# Mutating an antibody Fv against cysteine dioxygenase

The target is cysteine dioxygenase from Alteromonadales: MKNTLDDVINDIQKHWRGLDSYTVEHTRTQLQKLTHTSVQEPWLARLFAEKPQSQELHRDAKHGFILLAHFEKKGLYRAPHNHGAGWVFYALHSGEMRVTTYKQITSPDGDTTLVSRGANVIQPSNVTTYLPGDIHDTECLSDWVLMFRLTSCDFQAEKQSGRLIQFKDHTRKGLS

The starting antibody Fv is: VH: QITLKESGPTLVKPTQTLTLTCTVSGFSLTKFGVHWIRQPPGKALEWLGVIKKGGSKVYNAAFMSRLTITKDNSKNQVVLTMNNMDPVDTATYYCAREKENGDYFEYWGQGTLVTVSS VL: DIQMTQSPSSLSASVGDRVTITCKASQDLEYDLAWYQQKPGKAPKLLIYDAKTRHTGVPDRFSGSGYGTDFTFTISSLQPEDIATYFCQQYASWPDTFGQGTKLEIK

Predicted starting complex, target first:
Amino acid sequence: MKNTLDDVINDIQKHWRGLDSYTVEHTRTQLQKLTHTSVQEPWLARLFAEKPQSQELHRDAKHGFILLAHFEKKGLYRAPHNHGAGWVFYALHSGEMRVTTYKQITSPDGDTTLVSRGANVIQPSNVTTYLPGDIHDTECLSDWVLMFRLTSCDFQAEKQSGRLIQFKDHTRKGLS
Amino acid sequence: QITLKESGPTLVKPTQTLTLTCTVSGFSLTKFGVHWIRQPPGKALEWLGVIKKGGSKVYNAAFMSRLTITKDNSKNQVVLTMNNMDPVDTATYYCAREKENGDYFEYWGQGTLVTVSS
Amino acid sequence: DIQMTQSPSSLSASVGDRVTITCKASQDLEYDLAWYQQKPGKAPKLLIYDAKTRHTGVPDRFSGSGYGTDFTFTISSLQPEDIATYFCQQYASWPDTFGQGTKLEIK
């Protein structure tokens, strides 16, 4: 029986070289295959039946990357954040998301503001990549979203170290 | 040793302005934000607001019209001012320091009970 | 504002028992949830942050788990000194909000 999840994971493992254009492009291409997976595959059928808010699909012992699946509901907003020393791929299987990107501006007083670089609506089959230093938010626009997220490292550890920063006081409209 | 201590009046009449001072030790107000949180008797904690390390403020919208938080970095003091006090504002008032890289509270002052009554 | 619904509101248990307390959030927090212990007349004490990370000096019998909207706090073997009120706090969105608390008593 076809298992696109295992095939994609194995291929990413074999070609993982760290943060370079080859790995980023290769990984994006492989994750796009996940976005075309049909519920005929048992692993995806289980995700649709359970609709987990977060499900770890793979944690790579050698390279440290983590693949997750998320079901998100309409209106779920995740405030702007960076990724510390890590990078991330968002691969949209179902639904629609809005992503706005930002540039951080620090005032002489040490306070931080974010300036919007514009928003894009992410459609099924889209895979987006955010590198170290990139800042973005997300908002679920459709009734629900199924998104695969591949992180280069453990982002909870990045948050606890202080390298991954969440900008909680920012508003969705970028006018705060 | 990190400490925070609230000081100010314990009894306030309705319509009066409350001023509480949080005196901190063992850390710099230029490196950490300080929050004000209150607890009405027998009820859940209510977050009032924060003054961040750079001096910017975030207030809970429910109190925003009558709440001011200021600080003096050189005196190690953070000051809460709340106008037009009402008996429903009777609570224990805490100042707290955020944990590094989070908006949860590792260090708390002992708290001061403020009673609002005639 | 994000509502935090904590259950049960009170709990009676024996020394040595496993105690479980839950918090449900009205919005997805990811991991942005902390647990506190508060004894009468005292300031809250941080036990767990980021849903599952034990704060320095907190005994191993205290643990947390969860993601998103559903979170669990557990005392694996209740001790006499654990009599207190326990509550959760979300910090995913301003304003921070707190659970109503669970008063824990010994039978």
């Amino acid at each position: 029986m076809k298992n696109t999840l295992d095939d994609v994971i194995n291929d990413i493992q074999k070609h993982w070289r760290g943060l370079d254009s080859y790995t980023v492009e290769h990984t994006r291409t492989q994750l796009q295959k996940l976005t075309h997976t049909s519920v005929q595959e048992p692993w995806l059928a289980r995700l649709f039946a359970e609709k987990p808010q977060s499900q770890e699909l793979h944690r790579d012992a050698k390279h440290g990357f983590i693949l997750l699946a998320h079901f998100e509901k309409k209106g779920l907003y995740r405030a702007p954040h960076n990724h510390g020393a890590g990078w991330v791929f968002y691969a949209l299987h179902s639904g629609e998301m809005r992503v706005t990107t930002y540039k951080q501006i620090t005032s002489p007083d040490g306070d931080t503001t974010l300036v919007s670089r514009g928003a894009n609506v992410i459609q099924p089959s889209n895979v987006t990549t955010y590198l170290p230093g990139d800042i973005h938010d997300t908002e679920c626009l459709s009734d629900w979203v199924l998104m695969f997220r591949l992180t280069s490292c453990d982002f909870q550890a990045e948050k606890q170290s202080g390298r991954l920063i969440q900008f909680k006081d920012h508003t969705r409209k970028g006018l705060s | 040793q990190i400490t925070l201590k609230e000081s100010g009046p314990t009894l306030v009449k309705p319509t009066q302005t409350l001023t509480l001072t949080c005196t901190v030790s063992g850390f710099s107000l230029t490196k950490f934000g300080v929050h004000w949180i209150r607890q009405p008797p027998g009820k859940a904690l209510e977050w009032l607001g924060v003054i961040k390390k750079g001096g910017s403020k975030v207030y809970n919208a429910a109190f925003m019209s009558r709440l001011t938080i200021t600080k003096d970095n050189s005196k190690n003091q953070v000051v809460l001012t709340m106008n037009n006090m009402d008996p429903v504002d009777t609570a224990t008032y805490y100042c707290a320091r955020e944990k590094e890289n989070g908006d949860y509270f590792e260090y708390w002052g002992q708290g001061t009970l403020v009673t609002v009554s005639s | 504002d994000i509502q935090m619904t904590q259950s049960p509101s009170s709990l009676s248990a024996s020394v040595g028992d496993r105690v479980t307390i839950t918090c449900k959030a009205s919005q997805d927090l990811e991991y942005d949830l902390a647990w506190y212990q508060q004894k009468p007349g005292k300031a809250p004490k941080l036990l767990i942050y980021d849903a599952k990370t034990r704060h320095t000096g907190v005994p191993d019998r205290f643990s947390g788990s969860g993601y998103g909207t559903d979170f669990t706090f557990t005392i694996s073997s209740l001790q006499p000194e654990d009599i207190a009120t326990y509550f959760c706090q979300q910090y995913a969105s301003w304003p921070d909000t707190f659970g109503q608390g669970t008063k824990l008593e010994i039978k």

Heavy- and light-chain residues carry the prefixes H: and L:, and target residues carry none. Numbering is sequential along each chain.

The site includes a helix bearing Gln156, Lys159 and Gln160, a loop with Lys168 and Asp169, and a strand with Leu76 and Arg78. Initially, antibody carboxylates meet the basic residues, H:Lys52 pairs with Asp169, and the light-chain framework rests on Gln53 and Ser54.

All structures and outcomes here come from computed predictions rather than measurements. Each trial is compared with the template, the best design so far.

## Trial 1

L:Asp32Thr with L:Lys52Arg is predicted to weaken binding, so the template stays. In CDR-L1, threonine gives up the aspartate's salt bridge to Lys159 and hydrogen bond to Gln166. The arginine gains a hydrogen bond to Gln156, apparently too little compensation.

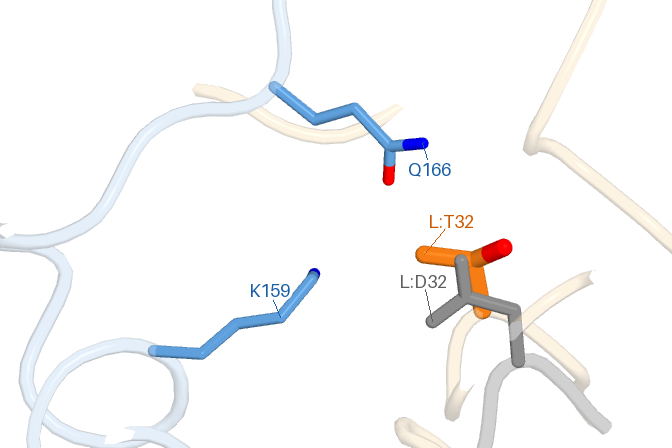
L:Asp32Thr beside Lys159 and Gln166, with the old side chain gray, the new one orange and target residues blue. Throughout, dashed lines are the polar contacts of just the one model drawn; the text counts only contacts that most of the models share.

## Trial 2

L:Tyr31Phe and L:Tyr91Glu are predicted to strengthen binding, and both enter the template. L:Phe31 extends its packing from Gln156 to Phe155 and Lys159. In CDR-L3, L:Glu91 keeps the backbone hydrogen bond to Lys168 and adds salt bridges to Lys159 and Lys168. Either mutation could outweigh the loss of L:Glu30's bridge to Arg78.

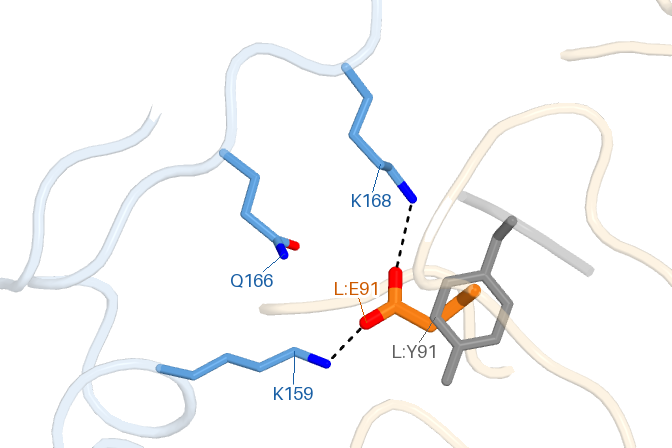
L:Tyr91Glu with Lys159, Gln166 and Lys168.

## Trial 3

The variant with H:Val58Ala and H:Tyr104Phe is expected to be a weaker binder and is dropped. In CDR-H3, phenylalanine lacks the hydroxyl that hydrogen-bonds to Lys159. This seems the likelier cause, since H:Val58 only grazes Asp169.

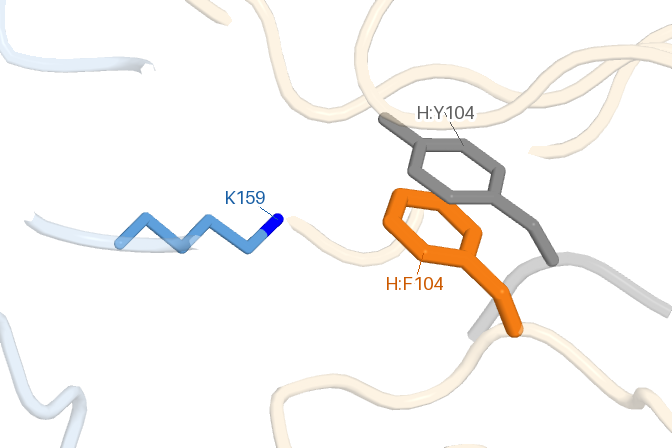
H:Tyr104Phe with Lys159.

## Trial 4

L:Gln27Tyr plus L:Asp50Ser is predicted to weaken binding greatly, and neither is kept. In CDR-L2, L:Asp50 packs against the helix, pairs with Lys159 and hydrogen-bonds to Gln160, whereas serine retains only a backbone hydrogen bond to Gln156. Position L:27 also loses its packing on Leu76, so both mutations may contribute.

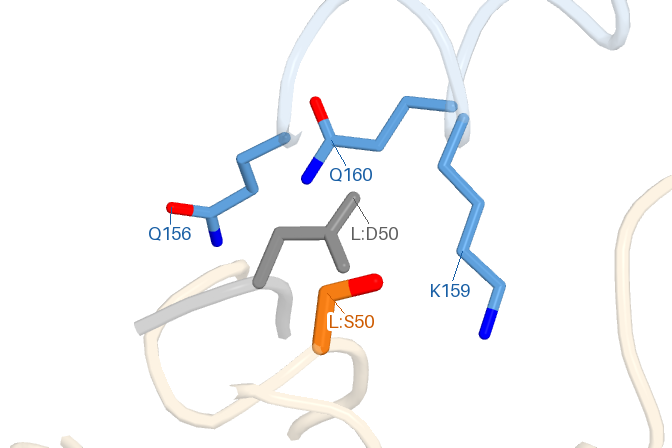
L:Asp50Ser with Gln156, Lys159 and Gln160.

## Trial 5

Combining H:Asp103Tyr, L:Gln27Leu, L:Phe31Ala and L:Glu91Tyr is expected to give a far weaker binder, leaving the template unchanged. The mutations remove carboxylates facing Lys159 and Lys168, along with the ring against the helix. The variant cannot be placed reliably on the target, so its contacts are unknown.

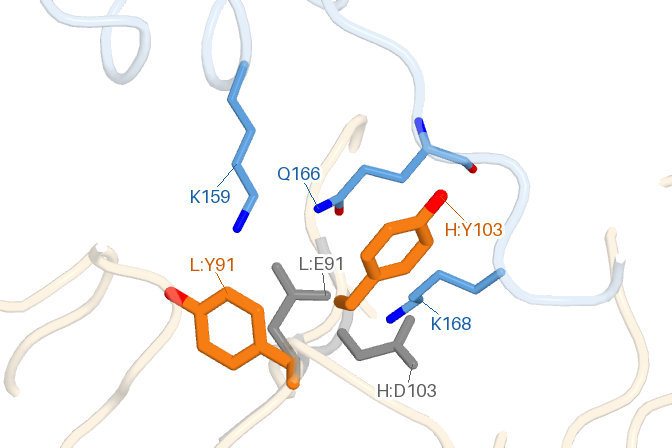
H:Asp103Tyr and L:Glu91Tyr laid onto the template's pose, near Lys159, Gln166 and Lys168.

## Trial 6

H:Val58Asn and L:Phe31Asp are predicted to weaken binding sharply and are discarded. Again, no trustworthy pose emerges. Plausibly, a small charged aspartate cannot replace a ring lying against Phe155, Gln156 and Lys159.

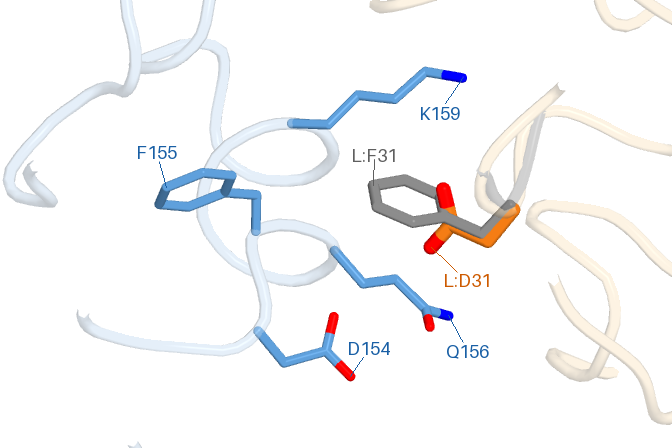
L:Phe31Asp laid onto the template's pose, near Phe155, Gln156 and Lys159.

## Trial 7

With L:Asp50Leu and L:Glu91Ser, predicted binding is about the same, and the template stays. Both positions lose their salt bridges but keep their backbone hydrogen bonds. Leucine packs on Lys159 and Gln160, and L:Glu30 regains Arg78. These charges therefore seem replaceable, perhaps because leucine supplies packing that serine at L:50 lacks in trial 4.

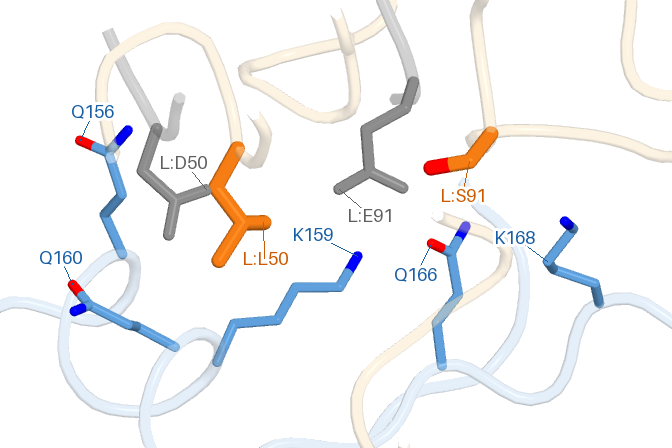
L:Asp50Leu and L:Glu91Ser with Gln156, Lys159, Gln160 and Lys168.

## Trial 8

L:Gln27Leu with L:Glu91Gln is expected to make a much weaker binder and is set aside. The pose is too uncertain to explain why. Since trial 7 tolerates a neutral L:91, lost charge alone is an unconvincing reason. L:Gln27Leu, shared with trial 5, may contribute.

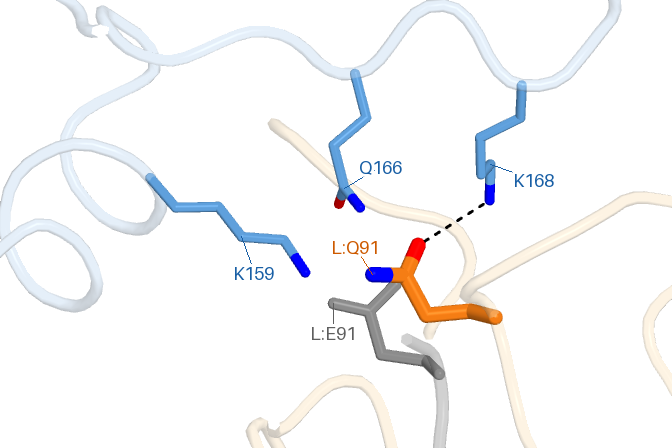
L:Glu91Gln with Lys159, Gln166 and Lys168.

## Trial 9

H:Asn101Tyr and L:Asp32Asn are predicted to strengthen binding and join the template. The CDR-H3 tyrosine trades a hydrogen bond to the Gln160 backbone for broader packing across Gln160, Ser161 and Gly162. Glycine leaves backbone exposed, which may suit a flat ring. L:Asn32 holds Lys159 by a hydrogen bond in place of a salt bridge.

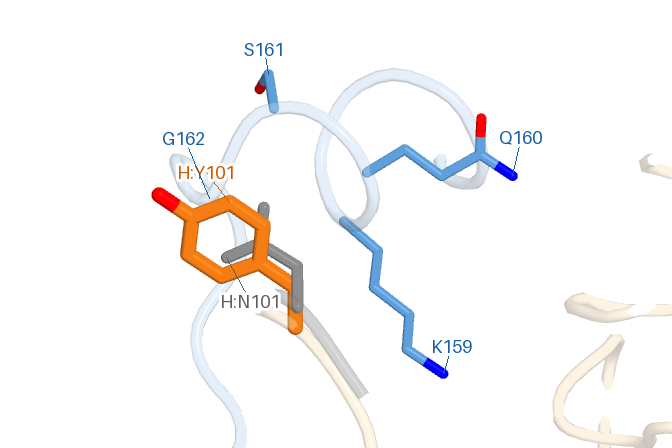
H:Asn101Tyr with Gln160, Ser161 and Gly162.

## Trial 10

Together, H:Tyr101Arg, H:Gly102Ser, H:Asp103Asn and L:Phe31Trp are predicted to weaken binding greatly, and none is kept. Arginine packs only on Gly162, asparagine forfeits the salt bridge to Lys168, and tryptophan misses Phe155. The cost of each loss cannot be separated.

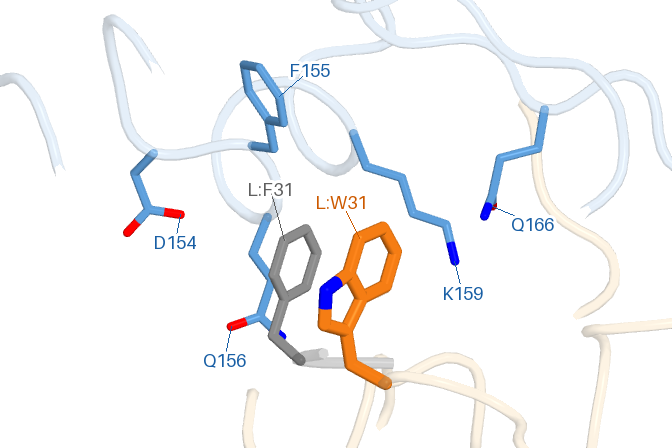
L:Phe31Trp with Phe155, Gln156 and Lys159.

## Trial 11

The variant carrying H:Tyr101Leu, L:Asn32Ile, L:Lys52Tyr and L:Glu91Met is expected to be a far weaker binder and is rejected. Leucine scarcely reaches Gly162, while isoleucine and methionine replace polar partners of Lys159 with nonpolar ones. H:Asp103 switches from Lys168 to Lys159. A new hydrogen bond from L:Tyr52 to Gln156 apparently cannot offset these changes.

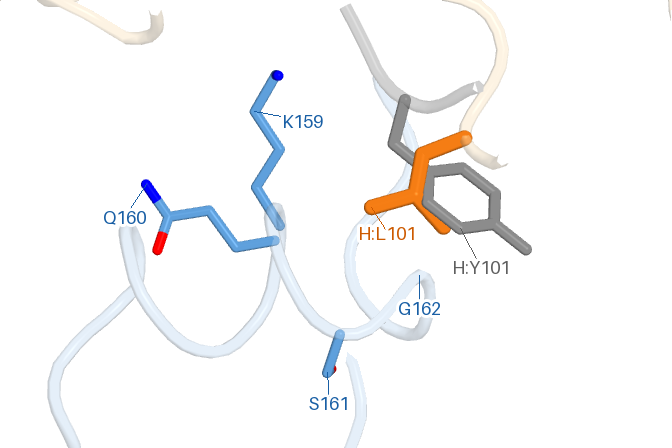
H:Tyr101Leu with Gln160, Ser161 and Gly162.

## Trial 12

H:Lys52Glu with L:Phe31Tyr is predicted to weaken binding, so the template stands. Reversing the charge in CDR-H2 removes the salt bridge to Asp169. Tyrosine at L:31 only brushes Ser54 and Gln156, suggesting that its hydroxyl fits poorly where phenylalanine packs.

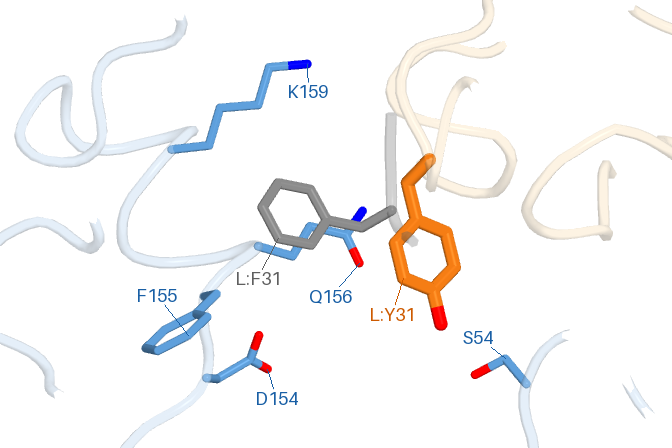
L:Phe31Tyr with Ser54, Phe155, Gln156 and Lys159.

## Trial 13

H:Gly54Lys and H:Gly102Ser are expected to yield a stronger binder, which becomes the template. Direct contacts do not explain the gain: the lysine has no stable partner, and the serine only skims Lys159. The pose shifts, bringing L:Gln27 onto Tyr77 and L:Asp28 near the like-charged Glu72, and parting H:Lys52 from Asp169. Replacing flexible glycines may reshape the loops.

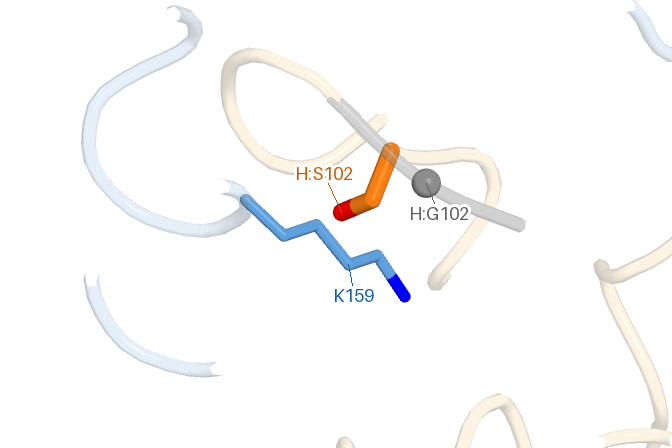
H:Gly102Ser with Lys159.

## Trial 14

H:Tyr101Leu plus L:Ser93Glu is predicted to weaken binding substantially, and both are dropped. Leucine keeps Gly162 but loses Ser161, while the glutamate makes only glancing contact with Tyr77 and Lys168. As in trials 10 and 11, losing the ring at H:101 is a plausible cause.

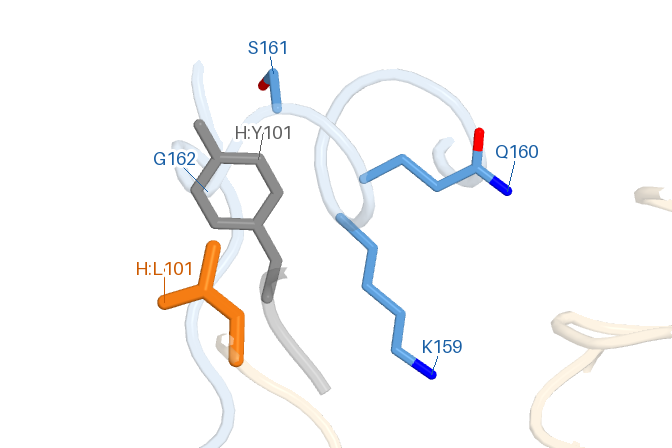
H:Tyr101Leu with Lys159, Gln160, Ser161 and Gly162.

## Trial 15

With H:Tyr101Met, H:Tyr104Leu, L:Asp28Ala and L:Asp50Asn, the Fv is expected to be a much weaker binder, so the template is retained. Both heavy-chain positions lose their hold on the target, and alanine cannot pair with Arg78. L:Asn50 hydrogen-bonds to Lys159 but lacks the helix packing that aspartate and leucine provide.

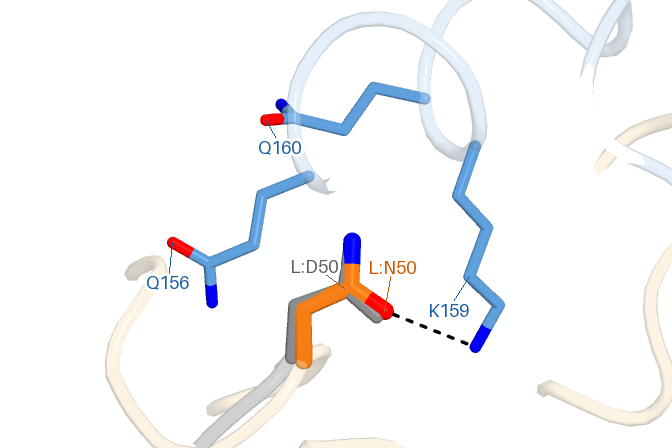
L:Asp50Asn with Gln156, Lys159 and Gln160.

## Trial 16

H:Glu100Lys, L:Ala92Asn, L:Trp94Tyr and L:Asp96Val are predicted to strengthen binding, and all are adopted. L:Tyr94 packs on Lys168 and Asp169 as tryptophan does, though without its backbone hydrogen bond. The other new residues touch the target little or not at all. The gain may be indirect, as H:Lys52 regains Asp169, L:Thr53 hydrogen-bonds to Gln160, and L:Asp28 moves clear of Glu72.

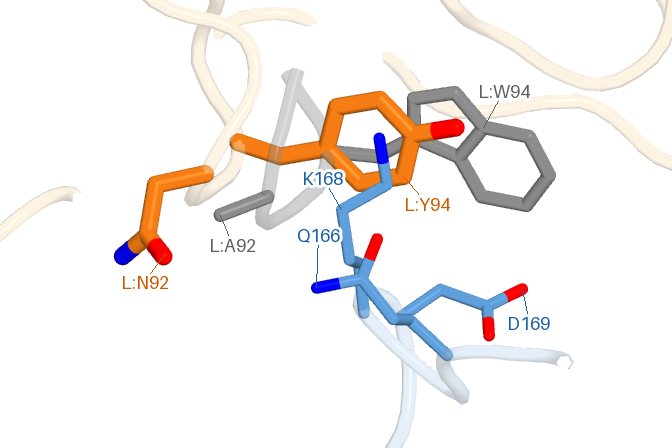
L:Trp94Tyr and L:Ala92Asn with Gln166, Lys168 and Asp169.

## The resulting design

The best design combines the mutations of trials 2, 9, 13 and 16 and is expected to be a far stronger binder than the starting Fv.

Its sequence is: VH: QITLKESGPTLVKPTQTLTLTCTVSGFSLTKFGVHWIRQPPGKALEWLGVIKKKGSKVYNAAFMSRLTITKDNSKNQVVLTMNNMDPVDTATYYCAREKKYSDYFEYWGQGTLVTVSS VL: DIQMTQSPSSLSASVGDRVTITCKASQDLEFNLAWYQQKPGKAPKLLIYDAKTRHTGVPDRFSGSGYGTDFTFTISSLQPEDIATYFCQQENSYPVTFGQGTKLEIK

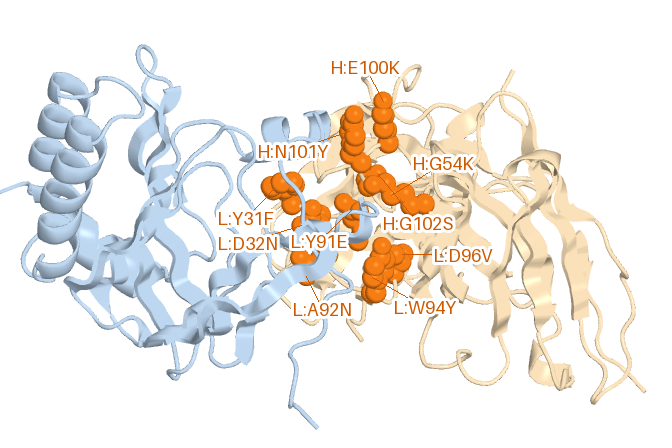
The final complex, with the target pale blue, the antibody pale orange and side chains that differ from the start as orange spheres.

## What this target wants

Because every mutation is tested alongside others, the preferences at single positions are inferences. The predictions favor polar partners around the target's lysines: L:Asn32, L:Asp50, L:Glu91 and H:Tyr104 at Lys159, and L:Glu91 and H:Asp103 at Lys168. At the edges, the acidic L:Asp28 and L:Glu30 meet Arg78, and the basic H:Lys52 meets Asp169.

They also favor well-fitted rings: phenylalanine at L:31 against the helix, tyrosine at H:101 over Ser161 and Gly162, and an aromatic at L:94 on Lys168 and Asp169. At L:50, packing may matter more than charge, since leucine is tolerated there alongside serine at L:91.

The predictions argue against replacing L:Phe31 or H:Tyr101, removing the hydroxyl of H:Tyr104, placing leucine or tyrosine at L:27, or giving L:32 a side chain that loses polar contact with Lys159.